Client: Which surface does this 91-residue minibinder cover on its target, a putative transcriptional regulator from Actinomycetes?

Target: MTDITPGVVQIPEGGAVREVLDRIGDKWSLMIIGTLRHGPMRFGEIQTTVAGISQRMLTLTLNRLVNDSLVTRTVFPEIPPRVEYDLTELGRTLLPLVMSLAEWAMAHHEEIIARRTSK

Starting binder: SSEKEEELEEMKEEWEELVKELAEILKKYVKKEGLDVDDEENKKEFKRLYLAFLADNGQDYEEKAKEFGREKVEKILDEFLEMLIELLRER

A model of the two together, with the target as the first chain:
Amino acid sequence: MTDITPGVVQIPEGGAVREVLDRIGDKWSLMIIGTLRHGPMRFGEIQTTVAGISQRMLTLTLNRLVNDSLVTRTVFPEIPPRVEYDLTELGRTLLPLVMSLAEWAMAHHEEIIARRTSK
Amino acid sequence: SSEKEEELEEMKEEWEELVKELAEILKKYVKKEGLDVDDEENKKEFKRLYLAFLADNGQDYEEKAKEFGREKVEKILDEFLEMLIELLRER
């Protein structure tokens, strides 16, 4: 039985938010989700679009997104086989949030840089 | 070091899953085309297909060879190619 400091209240919504952010709150997950907005893409296409991502990081991130059912991996059994990644229905519900963050960043990045460098 | 060894084992696990997945696809192709899996020209084609499949799954051979050492990765590739041939031979 773990002791809990008297008066401390656990806030359930903060716990759920932390759990989700721990899984998908990194820049690579968000950039990949945004990249897939227009439909399925192959691994190399995603890597080229997400500037600076390493093959290992893209692999790990895609595997995590697939495991969390935010992205689907489909193998087309033609010869040679073709593999595509696409947002699931659940993953697509994140797009408005990701796009809103991107819009905010584009609208404010110069101001943020200016304020940082004028200090 | 220990972290590099873990990353190599991660690669091997992924390559093993991918070779099994590719084998299921190629079994149908081998049967349809009547290919002899022990023919040297067919083995070259299976190698080409496995390398392409690896690349499409984030396991590009040249990147892994640079990361983990070309000689070591080549031996691992040879082992999985033998596994692929055995899987294609099974009924």
């Amino acid at each position: 039985m773990t002791d809990i400091t008297p008066g401390v209240v656990q806030i359930p919504e903060g716990g759920a938010v932390r759990e989700v952010l721990d899984r998908i709150g990194d820049k690579w997950s968000l950039m990949i989700i945004g990249t897939l907005r227009h439909g399925p893409m192959r691994f190399g296409e995603i890597q080229t679009t997400v500037a600076g991502i390493s093959q290992r990081m893209l692999t790990l991130t895609l595997n995590r997104l697939v495991n969390d059912s935010l992205v689907t991996r489909t193998v087309f059994p033609e010869i040679p086989p073709r593999v595509e990644y696409d947002l699931t229905e659940l993953g697509r519900t994140l797009l408005p949030l990701v796009m809103s963050l991107a819009e905010w960043a584009m609208a404010h990045h110069e101001e943020i840089i200016a304020r940082r460098t004028s200090k | 070091s220990s972290e590099k060894e873990e990353e190599l084992e991660e690669m091997k696990e992924e390559w093993e899953e991918l070779v099994k997945e590719l084998a299921e696809i190629l079994k149908k192709y081998v049967k349809k085309e009547g290919l002899d899996v022990d023919d040297e020209e067919n083995k070259k084609e299976f190698k080409r297909l496995y390398l392409a499949f690896l690349a499409d799954n984030g396991q590009d051979y040249e990147e892994k060879a640079k990361e983990f050492g070309r000689e070591k990765v080549e031996k691992i590739l040879d082992e999985f190619l033998e596994m692929l041939i055995e899987l294609l031979r099974e009924r």

Consultant: It covers a helical stretch including Gln55, Arg56 and Thr59, strands bearing Arg73, Val75 and Val83, and the proline-rich loop between those strands. All structures and binding effects here are computed, not measured.

Client: What happens to binding when the binder carries E14Y and E33K?

Consultant: It probably improves. In the first helix, Glu14 only grazes target Asn63, whereas Tyr14 rests against target Thr59. Position 33 has no lasting contact either way. The ring plausibly adds buried surface, though neither edit is isolated. Both enter the working design.

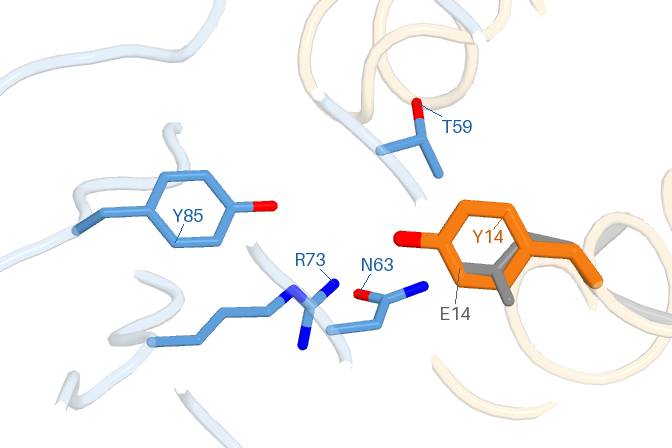
E14Y near target Thr59, Asn63, Arg73 and Tyr85, with the old side chain gray, the new orange and target residues blue. Here and below, any dashes link polar atoms that lie close in one sampled model; a bond that most other predictions lack is treated as absent in the text.

Client: Which way do Y50L and A52Q shift affinity?

Consultant: Neither way; predicted affinity is about level. In the second helix, Gln52 meets target Pro80 more fully than alanine does, while position 50 stays off the interface. Neither edit is kept.

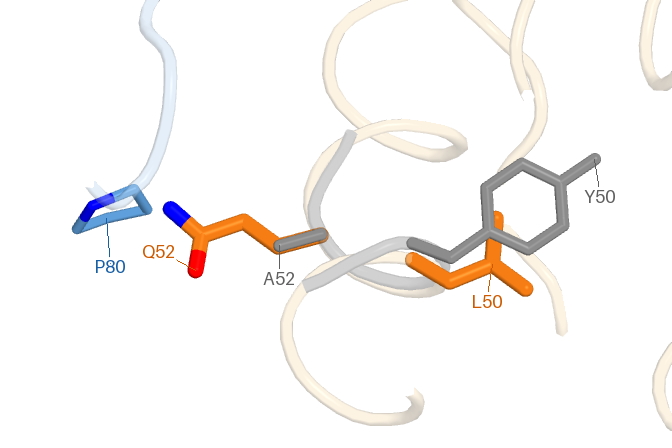
A52Q and Y50L, with target Pro80.

Client: Characterise the effect of F53L with E63N.

Consultant: Very unfavourable, by prediction. The binder's Phe53 lies against target Val75, Pro81 and Val83; leucine merely brushes the last two. In the third helix, Asn63 replaces packing against target Gln55 with a hydrogen bond, and binder Gly58 gains one there too. These apparently cannot offset losing the ring.

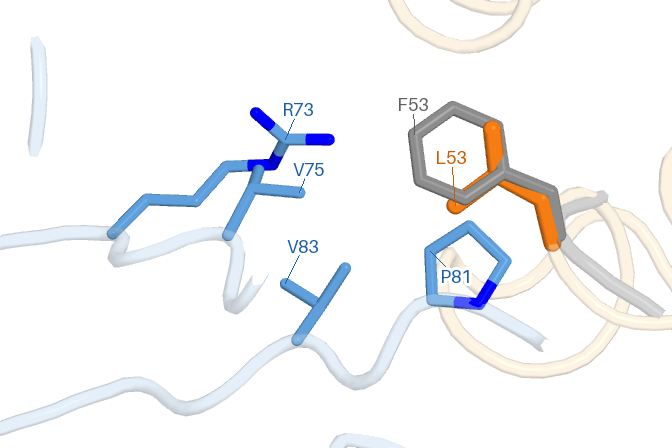
F53L amid target Arg73, Val75, Pro81 and Val83.

Client: Would swapping the working design for the E21D mutant improve it?

Consultant: No, a large predicted setback. Glu21, in the binder's first helix, forms a salt bridge with target Arg73. Aspartate keeps the charge but is one carbon shorter and hardly reaches, suggesting that length matters.

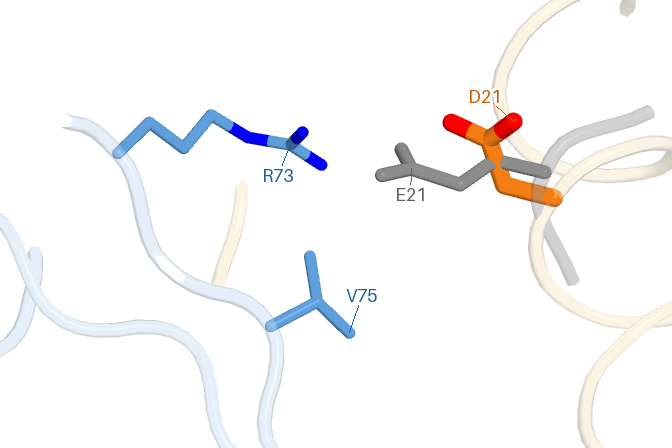
E21D beside target Arg73 and Val75.

Client: Do L22W and G58F hurt binding?

Consultant: Yes, predicted binding suffers badly. Binder Leu22 sits against target Pro81, and the loop residue Gly58 skims target Phe43, Gln55 and Thr59. The mutant cannot be placed reliably, so crowding by either large ring is only a guess.

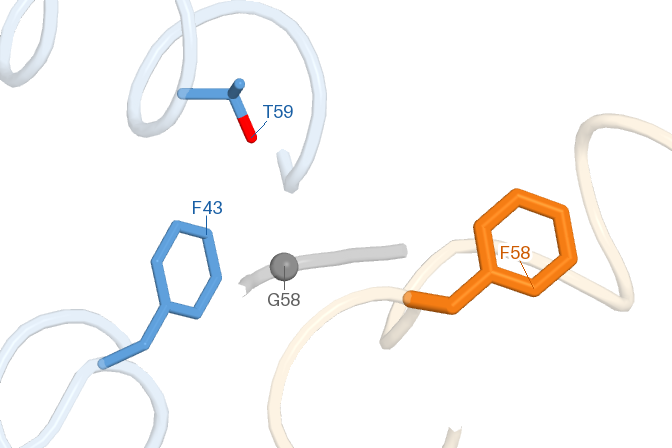
G58F laid onto the earlier design's pose, with target Phe43 and Thr59.

Client: What happens with K64N?

Consultant: Binding probably improves. Lys64, in the binder's third helix, has no stable target partner, but asparagine hydrogen-bonds to target Gln55, as the backbone of binder Gly58 now does. The short amide seems well placed to pair with glutamine. K64N is kept.

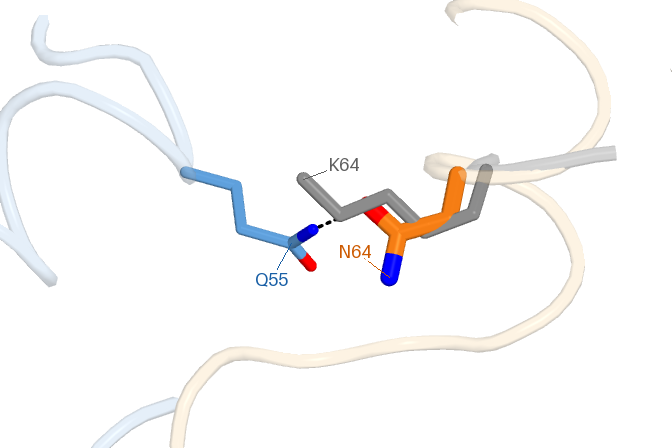
K64N beside target Gln55.

Client: Predict how E7P and L49Y shift affinity.

Consultant: Likely in neither direction. Pro7 gives up the first helix's Glu7 salt bridge to target Arg56, while Tyr49 covers target Ile79 and Pro80 as leucine does. That bridge looks dispensable, unless the edits offset each other. The working design stands.

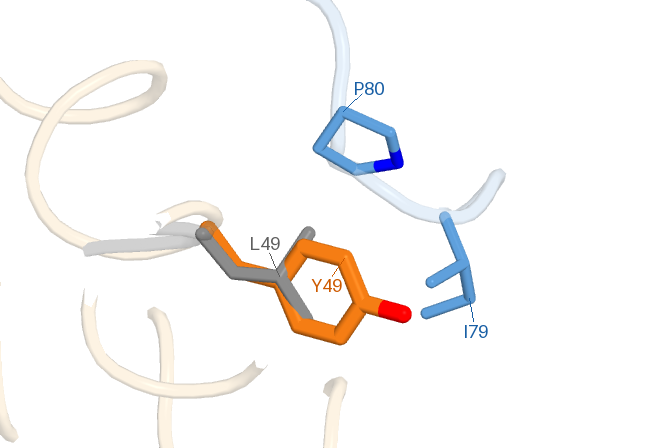
L49Y beside target Ile79 and Pro80.

Client: How would you characterise E7D with F53L?

Consultant: Unfavourable: modelled binding falls sharply. Asp7 preserves the bridge to target Arg56, but Leu53 retains only target Pro81, losing both valines. Both mutants containing F53L fare badly, which points to that edit without isolating it.

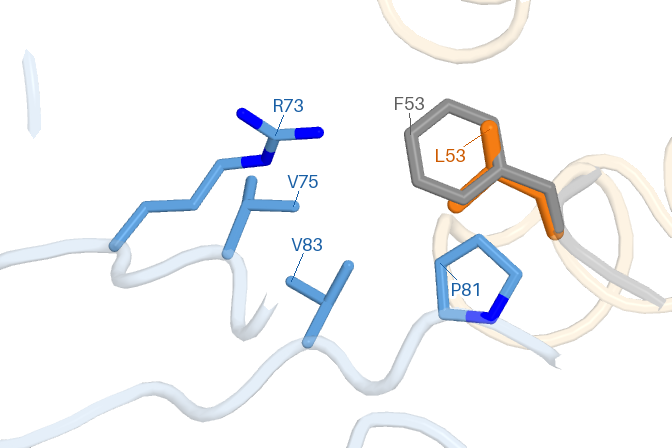
F53L with target Arg73, Val75, Pro81 and Val83.

Client: Would switching to G58N with D60S be an improvement?

Consultant: No, a major setback is predicted. In the binder's loop, Asn58 leans on target Phe43 and Thr59, keeping glycine's backbone hydrogen bond to Thr59 but losing the one to Gln55. Ser60 retains aspartate's backbone bond to target Gln55. The added packing may come at the cost of loop geometry.

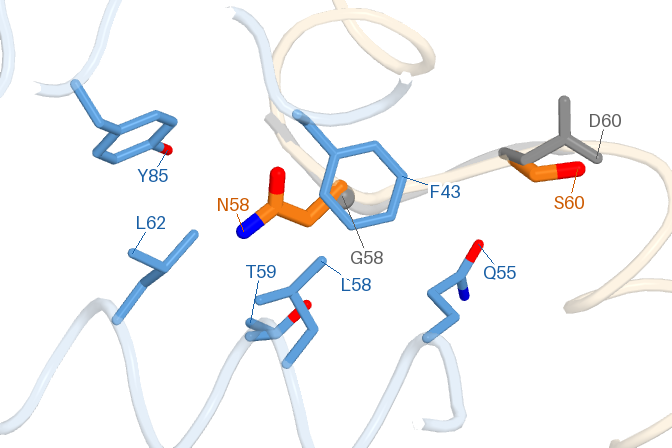
G58N and D60S near target Phe43, Gln55 and Thr59.

Client: Do G58V and N64S hurt?

Consultant: Yes, severely in the predictions. Val58 presses against target Thr59 but loses glycine's backbone bonds to Gln55 and Thr59, and Ser64 releases target Gln55. Binder Glu10 and Tyr14 newly meet target Leu60, with Tyr14 also reaching target Asn63. Perhaps branched valine shifts the binder, though either edit could contribute.

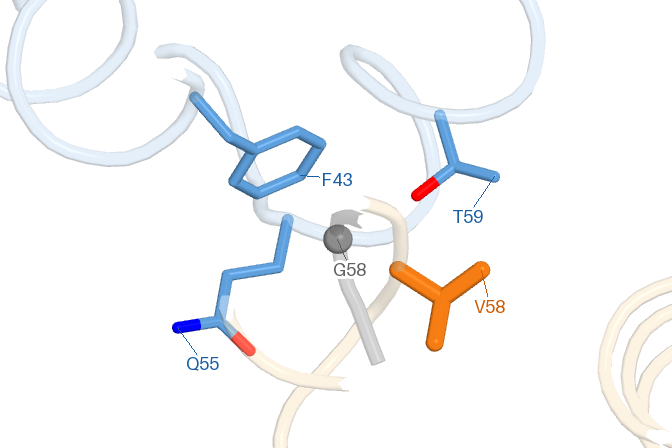
G58V near target Phe43, Gln55 and Thr59.

Client: What happens when the binder carries E21F and L22M?

Consultant: Binding probably deteriorates greatly. Phe21 trades the salt bridge with target Arg73 for contact with target Val75, and binder Asn57 loses its hydrogen bond to that arginine. Met22 still touches target Pro81. As with E21D, leaving the arginine unpaired is the likely cost.

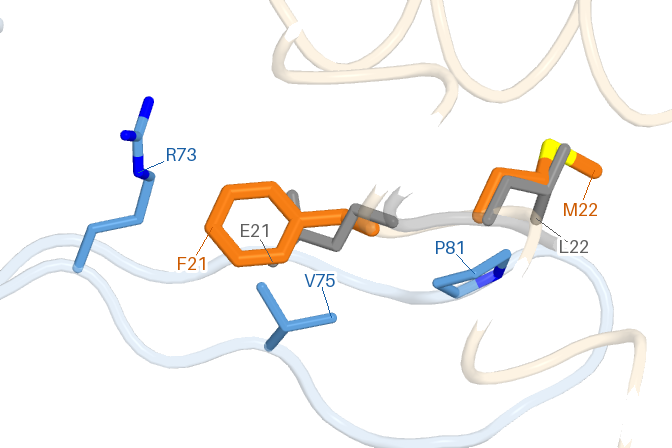
E21F and L22M with target Arg73, Val75 and Pro81.

Client: Which way does D60S alone move affinity?

Consultant: Neither; it is likely unchanged, so Asp60 stays. The bond to target Gln55 uses the backbone, which serine supplies equally well. This implicates G58N in the earlier pairing.

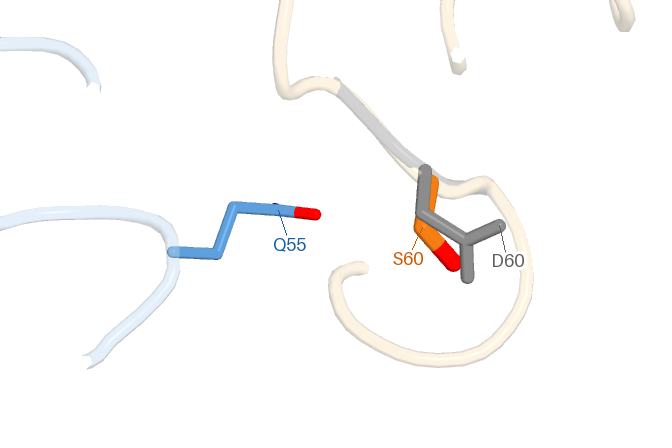
D60S beside target Gln55.

Client: Characterise Y50L with D56E.

Consultant: Favourable: predicted binding improves, and both join the working design. In the second helix, Glu56 keeps aspartate's salt bridge to target Arg42 and its packing and backbone bond with target Val83, while also reaching target Arg82. Binder Phe53 loses target Val83, and binder Gly58 its bond to target Thr59. Position 50 still has no steady partner, so the longer acid is the likelier cause, though it is never tried alone.

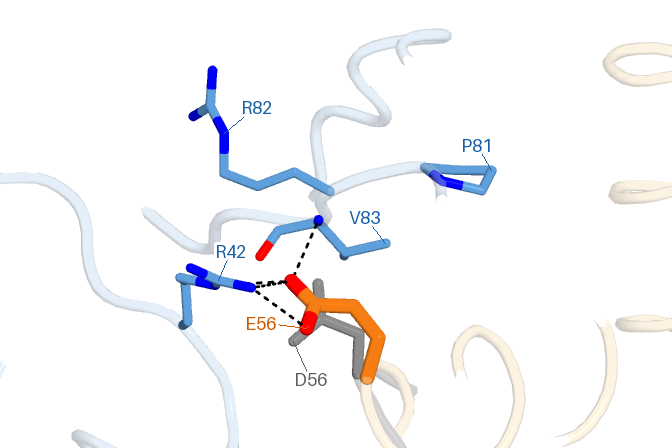
D56E among target Arg42, Pro81, Arg82 and Val83.

Client: Would adopting Y14W improve the working design?

Consultant: No, a lateral change is expected. Tryptophan keeps tyrosine's contact with target Thr59 and extends to target Asn63 without evident benefit. Tyr14 stays.

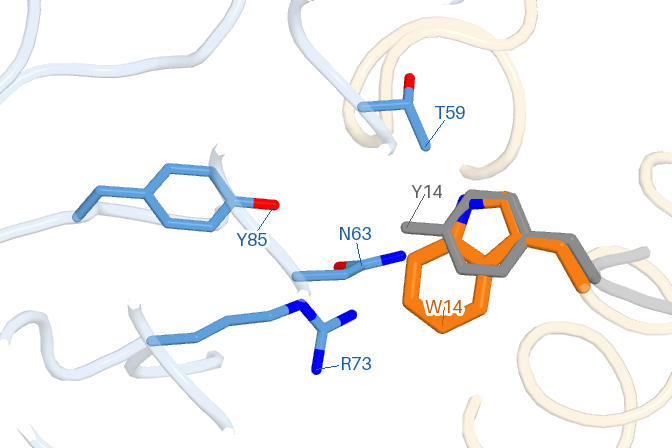
Y14W near target Thr59, Asn63, Arg73 and Tyr85.

Client: Does I25L hurt?

Consultant: No, predicted binding is essentially unchanged. From the first helix, both side chains cover target Pro77 and Pro81, with leucine adding Val75. Either hydrophobic shape seems adequate, and Ile25 remains.

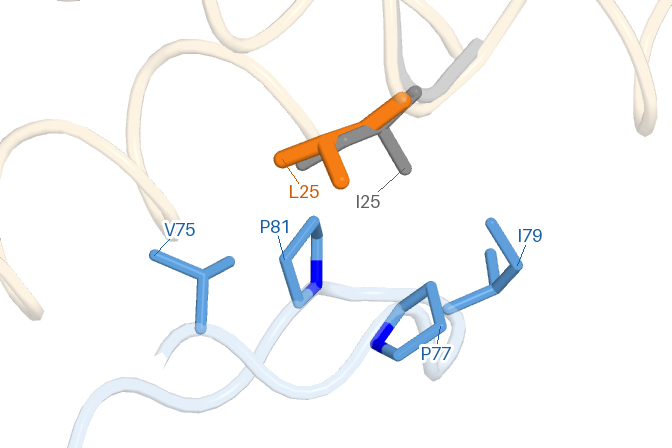
I25L with target Val75, Pro77, Ile79 and Pro81.

Client: What happens with E7Q and F80K?

Consultant: Binding probably stays level. Gln7 lies along target Arg56 without the salt bridge, again suggesting that this charge is optional. Binder position 80, in the fourth helix, engages the target in neither form. Neither edit is retained.

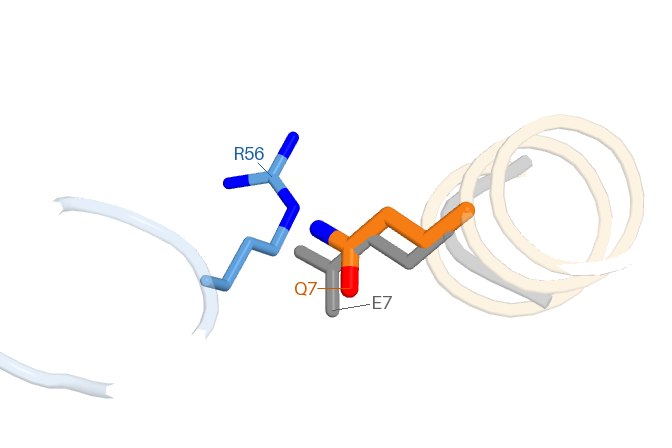
E7Q beside target Arg56.

Client: Predict the direction for E7A with Y14W.

Consultant: Neither; affinity likely holds. Ala7 touches target Arg56 but cannot pair with its charge, and Trp14 again spans target Thr59 and Asn63. Since Y14W alone is neutral, E7A appears so too. The working design is unchanged.

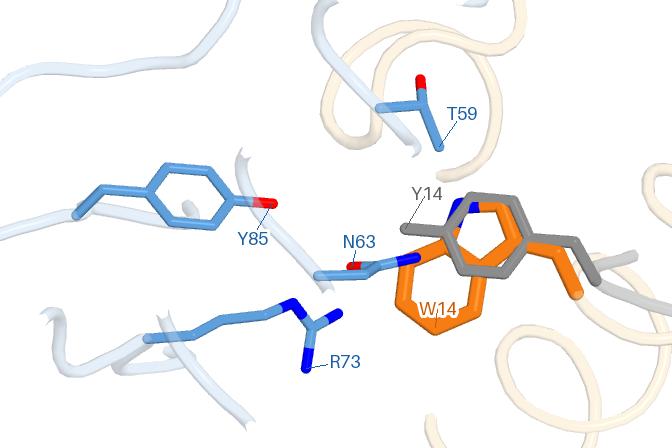
Y14W with target Thr59, Asn63, Arg73 and Tyr85.

Client: Characterise Y29W with N57H.

Consultant: Strongly unfavourable, as modelled. Trp29 meets target Ile79 as tyrosine does. His57 keeps asparagine's hydrogen bond to target Arg73 and adds packing there and on target Val83, while binder Glu56 loses target Arg82. These contacts do not readily explain so large a drop.

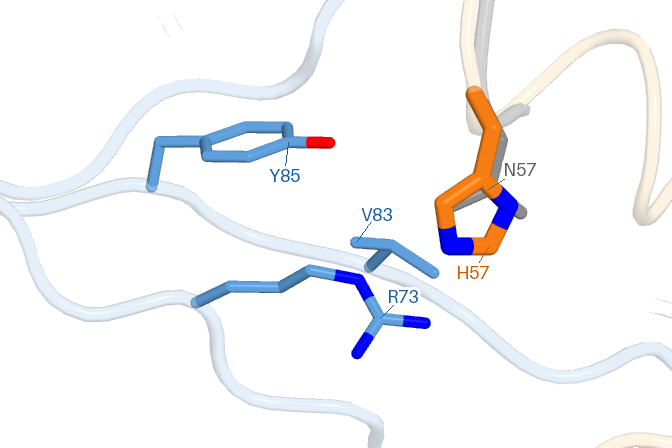
N57H near target Arg73, Val83 and Tyr85.

Client: Which design comes out best?

Consultant: The one carrying E14Y, E33K, Y50L, D56E and K64N, with a confidently modelled interface and far better predicted binding than the start.

Final binder: SSEKEEELEEMKEYWEELVKELAEILKKYVKKKGLDVDDEENKKEFKRLLLAFLAENGQDYEENAKEFGREKVEKILDEFLEMLIELLRER

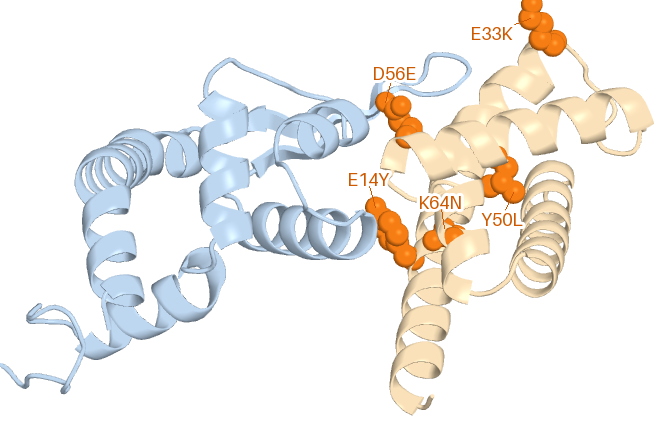
The final complex, target pale blue and binder pale orange, with side chains that differ from the start as orange spheres.

Client: What does this target want from a binder?

Consultant: The predictions favour long acids facing target Arg73 and Arg42, supplied by binder Glu21 and Glu56. They favour hydrophobic cover for the target's proline-rich loop, especially binder Phe53, alongside Leu22, Ile25, Tyr29 and Leu49. Against the target's helix, they favour an aromatic at binder position 14, plus binder Asn64 and the Gly58 backbone bonding to target Gln55.

Binder positions 7, 25, 49 and 60 show some latitude. Avoid adding a side chain at 58, shortening or removing the acid at 21, shrinking Phe53, or enlarging 29 and 57 together. Extra contact alone does not reliably improve predicted binding.